# Nanobody variants against a bacterial DUF3800 domain-containing protein

Target sequence: MGIVMFVDETTSGSRSDGWGLEIAEERLAVGELIRRRVFQEVAEYNARTPAVFQGLVQPEDTERVLNGYALRTPRRIDPETQTELALKAFAGNGFLVLVGDRQVTELDEEIDLVLGTEVTFLKLVPLVGG

Starting nanobody, numbered sequentially rather than by an antibody scheme: EVQLVESGGGVVQPGGSLRLSCAASGFTFGSYNMSWVRQAPGKGPEWVSSILKRGDRKLYADSVKGRFTISRDNSKNTLYLQMNSLRPEDTALYYCAKSAGEGDTINYSSQGTLVTVSS

Modelled complex:
């Protein structure tokens, strides 16, 4: 139908410029939206396999670094496995999803995708006790 | 020196309400996103809610959305959490927390205020 804008944000207030993904459907479930994003970012990573994966959730055998997740060994990432990790993280509040200004909490919630729809993936930063 | 002092905890029956306050000092309160974190006995810390520095974006853990309301008053350097429809699983030590300067962690104090929900 059009381009959906994906924006990354953190609970500390950092916000990305955003990027667009072309989606033909007029409606999608939240879970499918997450899947589409993860498949795209994995495909982009797998094309060149740089040292750092700049994706939504941490892959296995990586270290968190300033701008993503550093792989301990060079490898391709399996998009199905990565999607499972992302869906589990969503269920555990590892990241939040906002459509416009509305926080969505259910994977099976259907979202209307109008032109210019902005979806924010808001990452929960680590909790540090004093 | 950064100081965050929580208050307003207590014992309440299920279905009841409490309002927590957090008095902040030692930093420019209006320049930081603020959060509530809780820790139930024997469990790790759990993020509850955040409010961005402008106060226009409020975020909630799934388990509290619709029951809790976060707010701030930047003129009083105070963060609030209104807790309604309390359940026994809300029993925890509640901490006020600010974002780090770089924004890569949520830091919470060691004091907290205890909320006990029991019949």
């Amino acid at each position: 139908m059009g381009i959906v804008m994906f924006v990354d944000e953190t609970t500390s207030g950092s916000r990305s410029d955003g990027w667009g993904l072309e989606i033909a459907e007029e409606r999608l479930a939240v879970g499918e939206l997450i899947r589409r994003r993860v498949f795209q970012e994995v495909a982009e990573y797998n094309a060149r396999t740089p040292a750092v994966f700049q994706g939504l959730v941490q892959p296995e055998d990586t270290e968190r670094v300033l701008n993503g997740y550093a792989l301990r060994t060079p490898r391709r990432i399996d998009p199905e496995t990565q999607t499972e990790l992302a869906l589990k993280a969503f269920a555990g509040n590892g990241f939040l999803v906002l459509v416009g200004d509305r926080q969505v909490t259910e994977l099976d919630e259907e979202i209307d995708l109008v032109l210019g729809t902005e979806v924010t993936f808001l990452k929960l930063v680590p909790l540090v006790g004093g | 020196e950064v100081q965050l002092v929580e208050s307003g905890g207590g014992v309440v029956q299920p279905g009841g309400s409490l309002r927590l306050s957090c008095a902040a000092s030692g930093f420019t309160f209006g320049s930081y996103n603020m959060s509530w974190v809780r820790q139930a006995p024997g469990k790790g810390p759990e993020w509850v809610s955040s409010i961005l520095k402008r106060g226009d974006r409020k975020l909630y853990a799934d388990s509290v959305k619709g029951r809790f309301t976060i707010s701030r008053d930047n003129s009083k350097n105070t963060l609030y959490l209104q807790m309604n429809s309390l359940r026994p699983e809300d029993t925890a030590l509640y901490y006020c927390a600010k974002s780090a300067g770089e924004g890569d962690t949520i830091n919470y104090s060691s004091q907290g205020t205890l909320v006990t929900v029991s019949s």

All structures and binding outcomes here were predicted by computation, and none was measured.

## Mutant 1

Changing arginine 57 to asparagine and threonine 105 to phenylalanine gave a far worse predicted binder than the start. Binder Arg57 had formed a salt bridge with target Glu9 and rested on target Leu98, while binder Thr105 lay against target Val128. The mutant had no reliable pose, so either the lost charge or the added bulk could have been responsible.

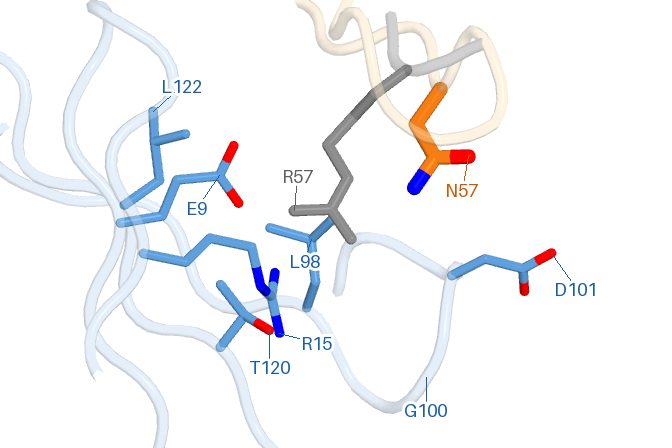
Arginine 57 to asparagine near target Glu9, Arg15 and Leu98, with the old side chain gray, the new one orange and target residues blue. Each close-up shows one of several predicted models, with close polar atoms joined by dashes; the text follows the consensus of the predictions, so the two can differ.

## Mutant 2

Logged serine 99 to asparagine and threonine 105 to aspartate. Predicted affinity: much worsened. The original residues had touched target Ser12 and Val128, respectively, and their replacements could not be placed with confidence. A carboxylate beside the nonpolar valine may have been unfavorable.

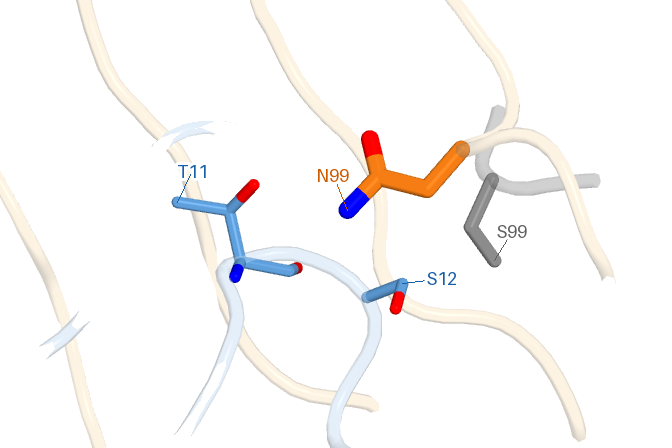
Serine 99 to asparagine near target Thr11 and Ser12, overlaid on the earlier pose.

## Mutant 3

The effect of serine 99 to arginine was predicted to be much weaker binding. The small binder serine had fitted against target Ser12, and this substitution alone left the complex poorly defined. A long, positive side chain apparently did not suit the space beside that target loop.

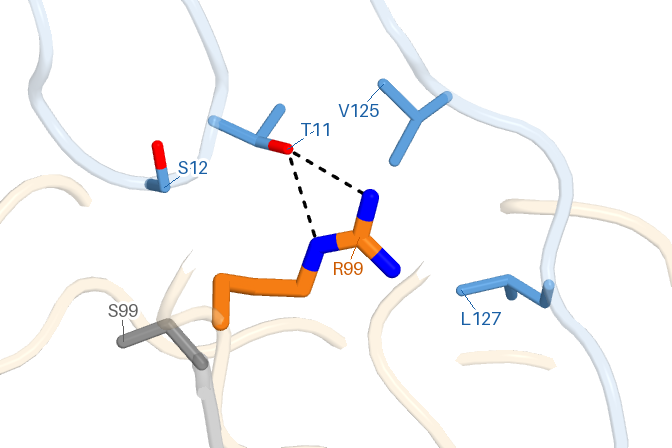
Serine 99 to arginine near target Thr11, Ser12, Val125 and Leu127.

## Mutant 4

Glycine 103 to leucine with aspartate 104 to threonine was predicted to leave the nanobody binding far less tightly. Binder Gly103 had no stable partner, and binder Asp104 only grazed target Ser12, Val125 and Pro126. These light contacts did not explain the drop, and the mutant gave no dependable pose.

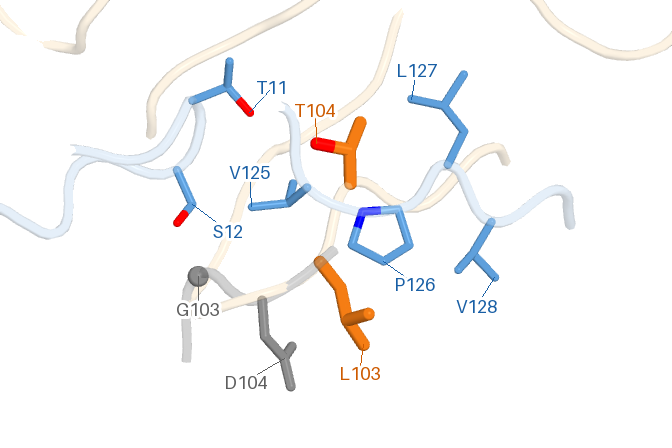
Glycine 103 to leucine and aspartate 104 to threonine near target Ser12, Val125 and Pro126, overlaid on the earlier pose.

## Mutant 5

The mutant combining glycine 103 to tryptophan and tyrosine 108 to glutamine was a far worse predicted binder than the current lead, still the start. Unlike Gly103, binder Tyr108 had been closely engaged, lying along target Leu127 to Gly129 and pairing its backbone with target Val128 and Gly130. The new arrangement was uncertain. Losing the ring plausibly cost packing, though the tryptophan could also have interfered.

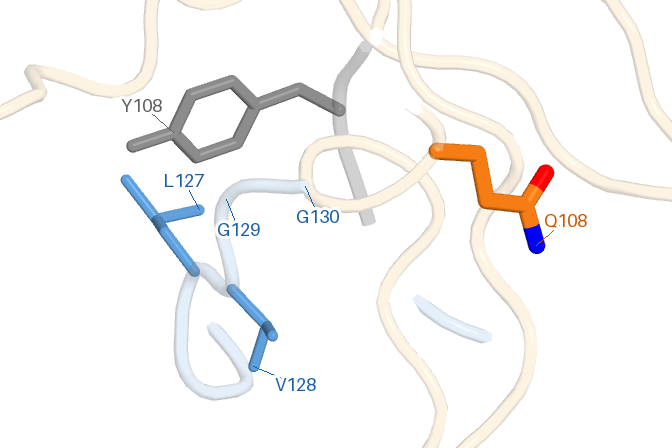
Tyrosine 108 to glutamine beside target Leu127 to Gly130, overlaid on the earlier pose.

## Mutant 6

Logged glycine 103 to tyrosine and isoleucine 106 to leucine. Computed affinity: worsened. Binder Ile106 had nestled against target Val125 and Leu127, with backbone hydrogen bonds to target Pro126 and Val128. No trustworthy pose emerged, and the effect of reshaping that side chain could not be separated from that of replacing the flexible glycine.

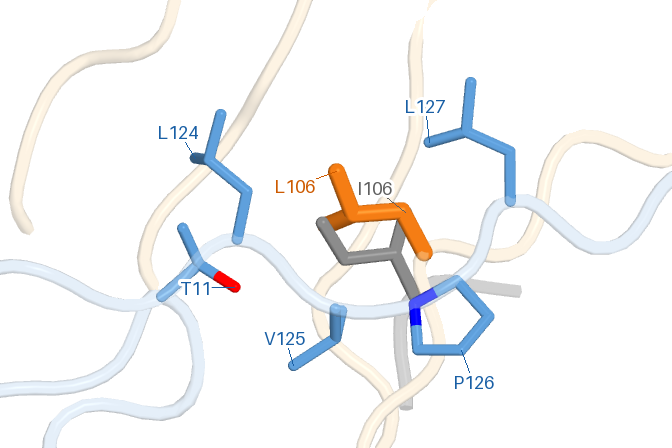
Isoleucine 106 to leucine near target Val125, Pro126 and Leu127.

## Mutant 7

The effect of isoleucine 106 to phenylalanine was expected to be much weaker binding. Packing against target Val125 and Leu127 gave way to an unresolved interface. Since both side chains are hydrophobic, the rigid ring's size or shape was the likelier problem.

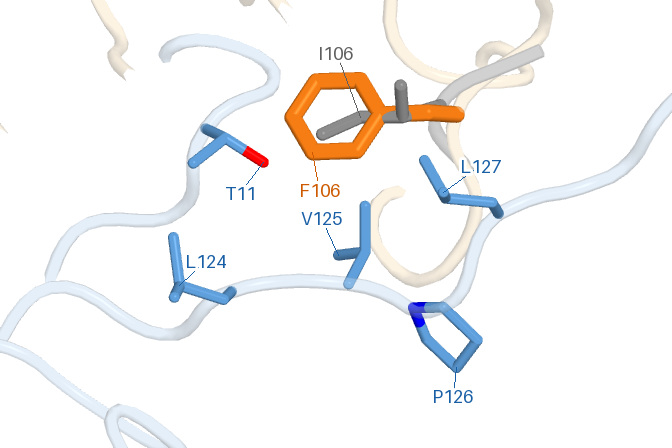
Isoleucine 106 to phenylalanine near target Thr11, Val125 and Leu127.

## Mutant 8

Alanine 100 to asparagine with glycine 101 to arginine left the modelled nanobody binding more tightly, and this became the current lead. Neither position held a steady target contact before or after, and binder Ser99 lost its contact with target Ser12. The contacts did not explain the gain, which may have reflected a change in the binder loop's shape.

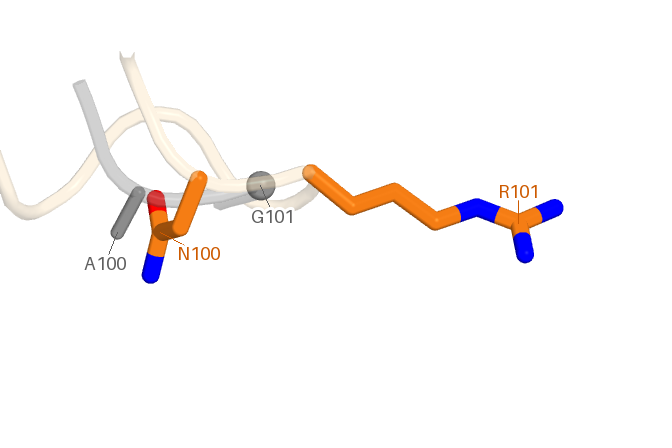
Alanine 100 to asparagine and glycine 101 to arginine, with no target residue close enough to draw.

## Mutant 9

With aspartate 104 to valine and isoleucine 106 to valine, the mutant was a far worse predicted binder than the current lead. Binder Asp104 had only brushed the target, whereas Ile106 reached target Thr11, Val125 and Leu127. The shorter valine may have underfilled that site, but the pose was unreliable and losing the aspartate could also have mattered.

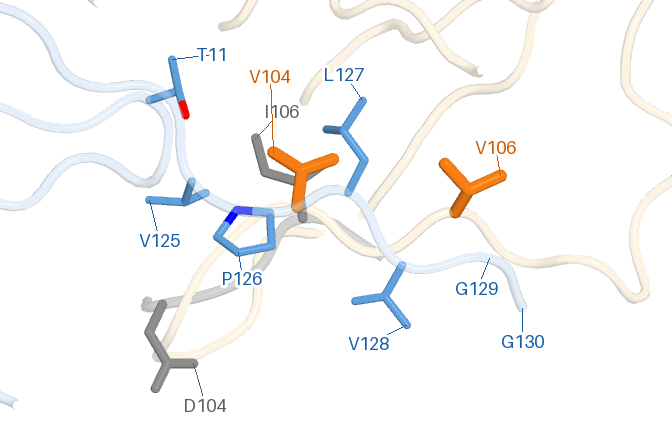
Aspartate 104 to valine and isoleucine 106 to valine near target Thr11, Val125 and Leu127, overlaid on the earlier pose.

## Mutant 10

Logged glycine 103 to leucine. Predicted affinity: improved, making this the current lead. The glycine's backbone hydrogen bond to target Ser12 disappeared, and leucine found no lasting partner. However, binder Asp104 now hydrogen-bonded to that serine, binder Ser99 touched it again, and binder Arg57 met target Asp101.

The benefit therefore seemed indirect, perhaps from a less flexible loop. The same leucine had appeared in mutant 4, suggesting that the drop there came from replacing Asp104 or from the different loop background.

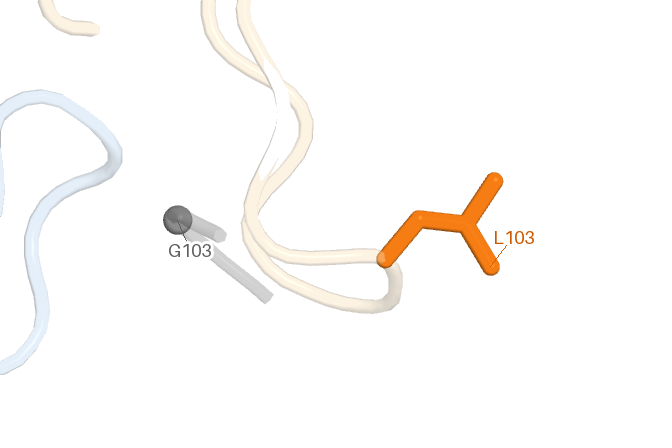
Glycine 103 to leucine, with the old binder overlaid on the new pose and no target residue close enough to draw.

## Mutant 11

The effect of glycine 55 to lysine with isoleucine 106 to leucine was predicted to be stronger binding, and both were carried into the current lead. Binder Leu106 kept the isoleucine's packing and backbone pairing and also reached target Thr11, while binder Lys55 just skimmed target Asp101. Binder Pro45 settled against target Leu127, and the salt bridge to target Glu9 passed from binder Arg57 to Arg54. Neither substitution could be credited alone, particularly as Leu106 had accompanied a loss in mutant 6.

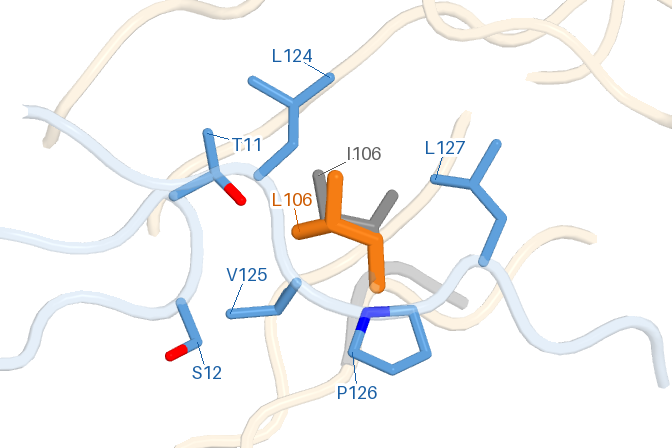
Isoleucine 106 to leucine near target Thr11, Val125 and Leu127.

## Mutant 12

Leucine 59 to methionine was expected to leave the nanobody binding less tightly. Methionine covered the same hydrophobic patch of target Leu96, Leu98 and Leu122. Elsewhere, binder Pro45, Trp47 and Arg57 lost contact with target Leu127, Asn93 and Asp101, respectively. Branched leucine may have seated the binder better than the more flexible methionine.

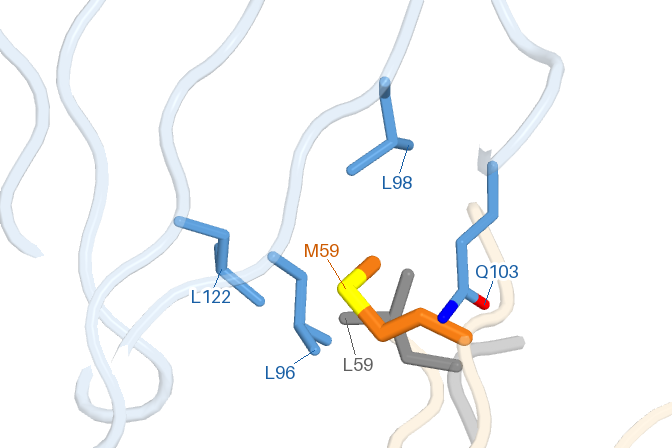
Leucine 59 to methionine near target Leu96, Leu98 and Leu122.

## Mutant 13

The aspartate 104 to lysine mutant was predicted to bind about as well as the current lead, which was kept. Aspartate had hydrogen-bonded to target Ser12 and Ser14. Lysine instead lay against target Leu66 and bonded to its backbone, so the new contact may have offset those lost.

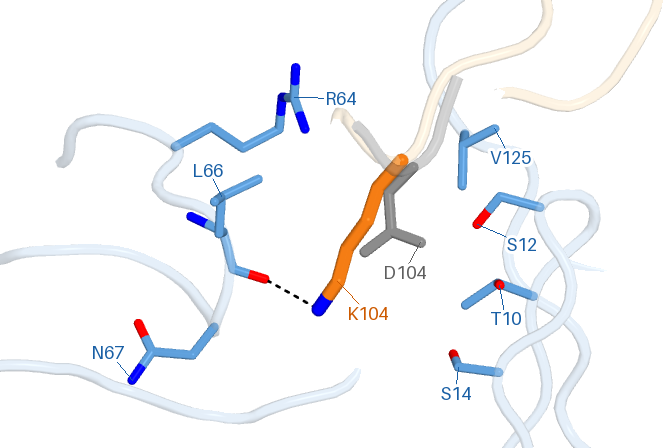
Aspartate 104 to lysine near target Ser12, Ser14 and Leu66.

## Mutant 14

Logged serine 99 to glutamate and threonine 105 to valine. Modelled affinity: roughly maintained, with neither substitution carried forward. Binder Glu99 still touched target Ser12, and binder Val105 extended its packing from target Val128 to Pro126. Binder Asp104 gained a salt bridge with target Arg64, while binder Trp47 left target Asn93. Tolerance of glutamate suggested that size alone did not explain mutant 3, although the loop had since changed.

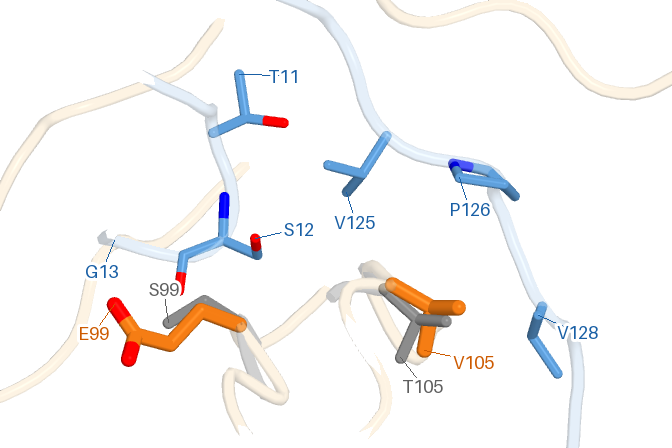
Serine 99 to glutamate and threonine 105 to valine near target Ser12, Pro126 and Val128.

## Mutant 15

The effect of serine 50 to phenylalanine with arginine 57 to tyrosine was computed to be weaker binding. Binder Ser50 had scarcely reached target Thr11, whereas phenylalanine pressed against target Thr11, Leu96 and Leu124. Binder Tyr57 touched target Leu98 and Asp101 but could not keep arginine's salt bridge to the latter.

Binder Leu59 and Lys65 gained contacts with target Gln103, yet binder Pro45 and Trp47 came away from target Leu127, and Trp47 also left target Asn93. The new aromatic packing apparently did not make up for these losses.

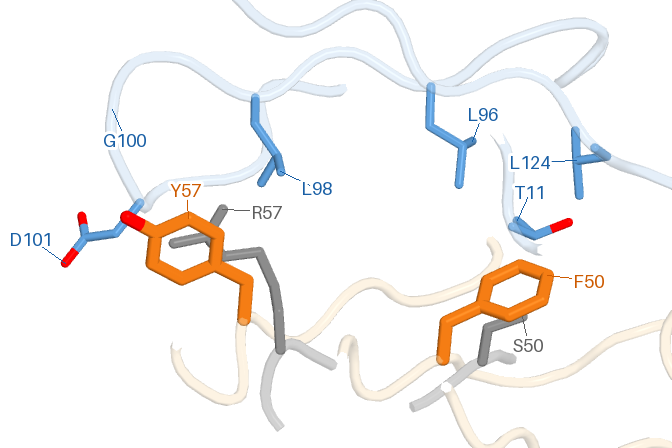
Serine 50 to phenylalanine and arginine 57 to tyrosine near target Thr11, Leu96, Leu98 and Asp101.

## Mutant 16

Asparagine 33 to lysine with leucine 106 to tyrosine was predicted to leave the nanobody binding far less tightly. Binder Asn33 had hydrogen-bonded to the backbone of target Thr11, and binder Leu106 had fitted against target Thr11, Val125 and Leu127. No credible pose remained. This echoed the aromatic ring in mutant 7, although the lysine may have contributed.

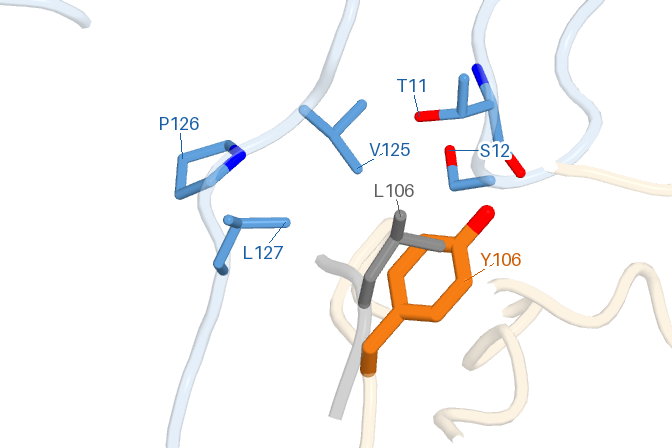
Leucine 106 to tyrosine near target Thr11, Val125 and Leu127, overlaid on the earlier pose.

## Mutant 17

The asparagine 107 to glutamate mutant was about as good a predicted binder as the current lead and did not replace it. Both side chains made only glancing contact with target Val128, which may explain why the added charge mattered little. Binder Pro45 lost touch with target Leu127 at no evident cost.

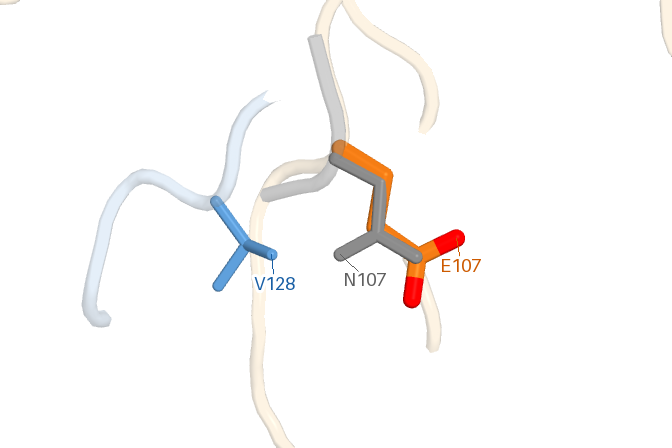
Asparagine 107 to glutamate beside target Val128.

## Mutant 18

Logged arginine 101 to lysine and tyrosine 108 to arginine. Predicted affinity: worsened. Binder Lys101 touched target Gly13, as Arg101 did in the current lead. Binder Arg108 kept the backbone hydrogen bonds but lost the ring's packing along target Leu127 to Gly129, and binder Trp47 parted from target Asn93 and Leu127. Removing the tyrosine seemed the likelier cause, though it was not tested alone.

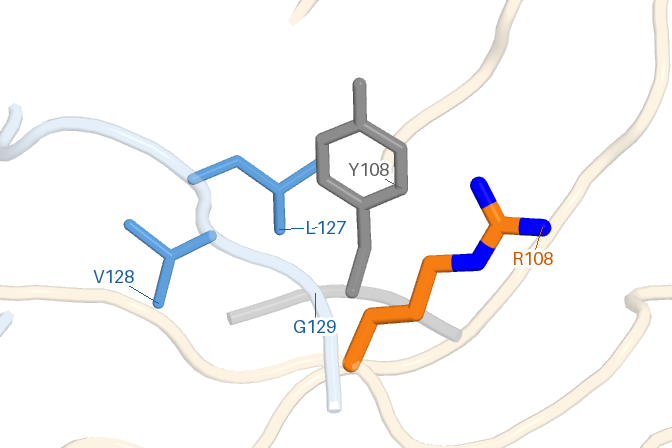
Tyrosine 108 to arginine near target Leu127, Val128 and Gly129.

## Final design

Mutant 11 was the best overall, with far better predicted binding than the start. It carried glycine 55 to lysine, alanine 100 to asparagine, glycine 101 to arginine, glycine 103 to leucine and isoleucine 106 to leucine.

Final sequence: EVQLVESGGGVVQPGGSLRLSCAASGFTFGSYNMSWVRQAPGKGPEWVSSILKRKDRKLYADSVKGRFTISRDNSKNTLYLQMNSLRPEDTALYYCAKSNRELDTLNYSSQGTLVTVSS

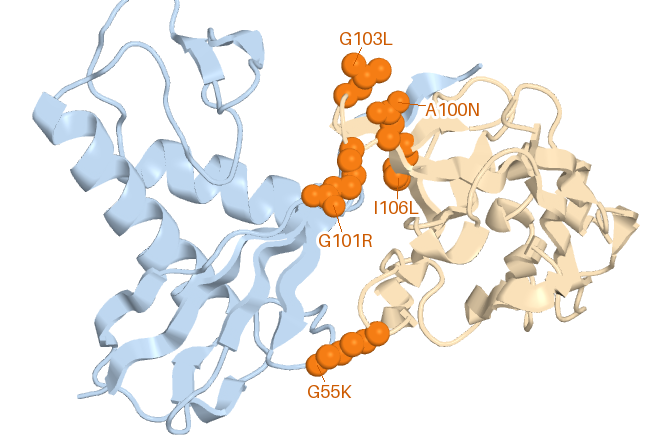
The final complex, with the target pale blue, the binder pale orange and side chains differing from the start as orange spheres.

## What the predictions favored

The predictions favored a binder that paired its backbone with the target's C-terminal stretch through positions 106 and 108. Leucine or isoleucine suited 106, and tyrosine suited 108. Binder Val37, Pro45 and Trp47 added hydrophobic packing around target Leu127, while binder Leu59 covered target Leu96, Leu98 and Leu122.

Around that core, the best model used binder Asn33 to bond to the backbone of target Thr11, and binder Arg54 and Arg57 to pair with target Glu9 and Asp101. In the binder loop, Leu103 and the Asn100 and Arg101 pair were favored, probably largely indirectly. Binder positions 99, 104, 105 and 107 accepted some alternatives without gain.

The clearest things to avoid in the binder were phenylalanine at 106, arginine at 99 and, less severely, methionine at 59. Paired substitutions also argued, with less certainty, against tyrosine or valine at 106, phenylalanine at 50, and replacing Asn33, Arg57 or Tyr108.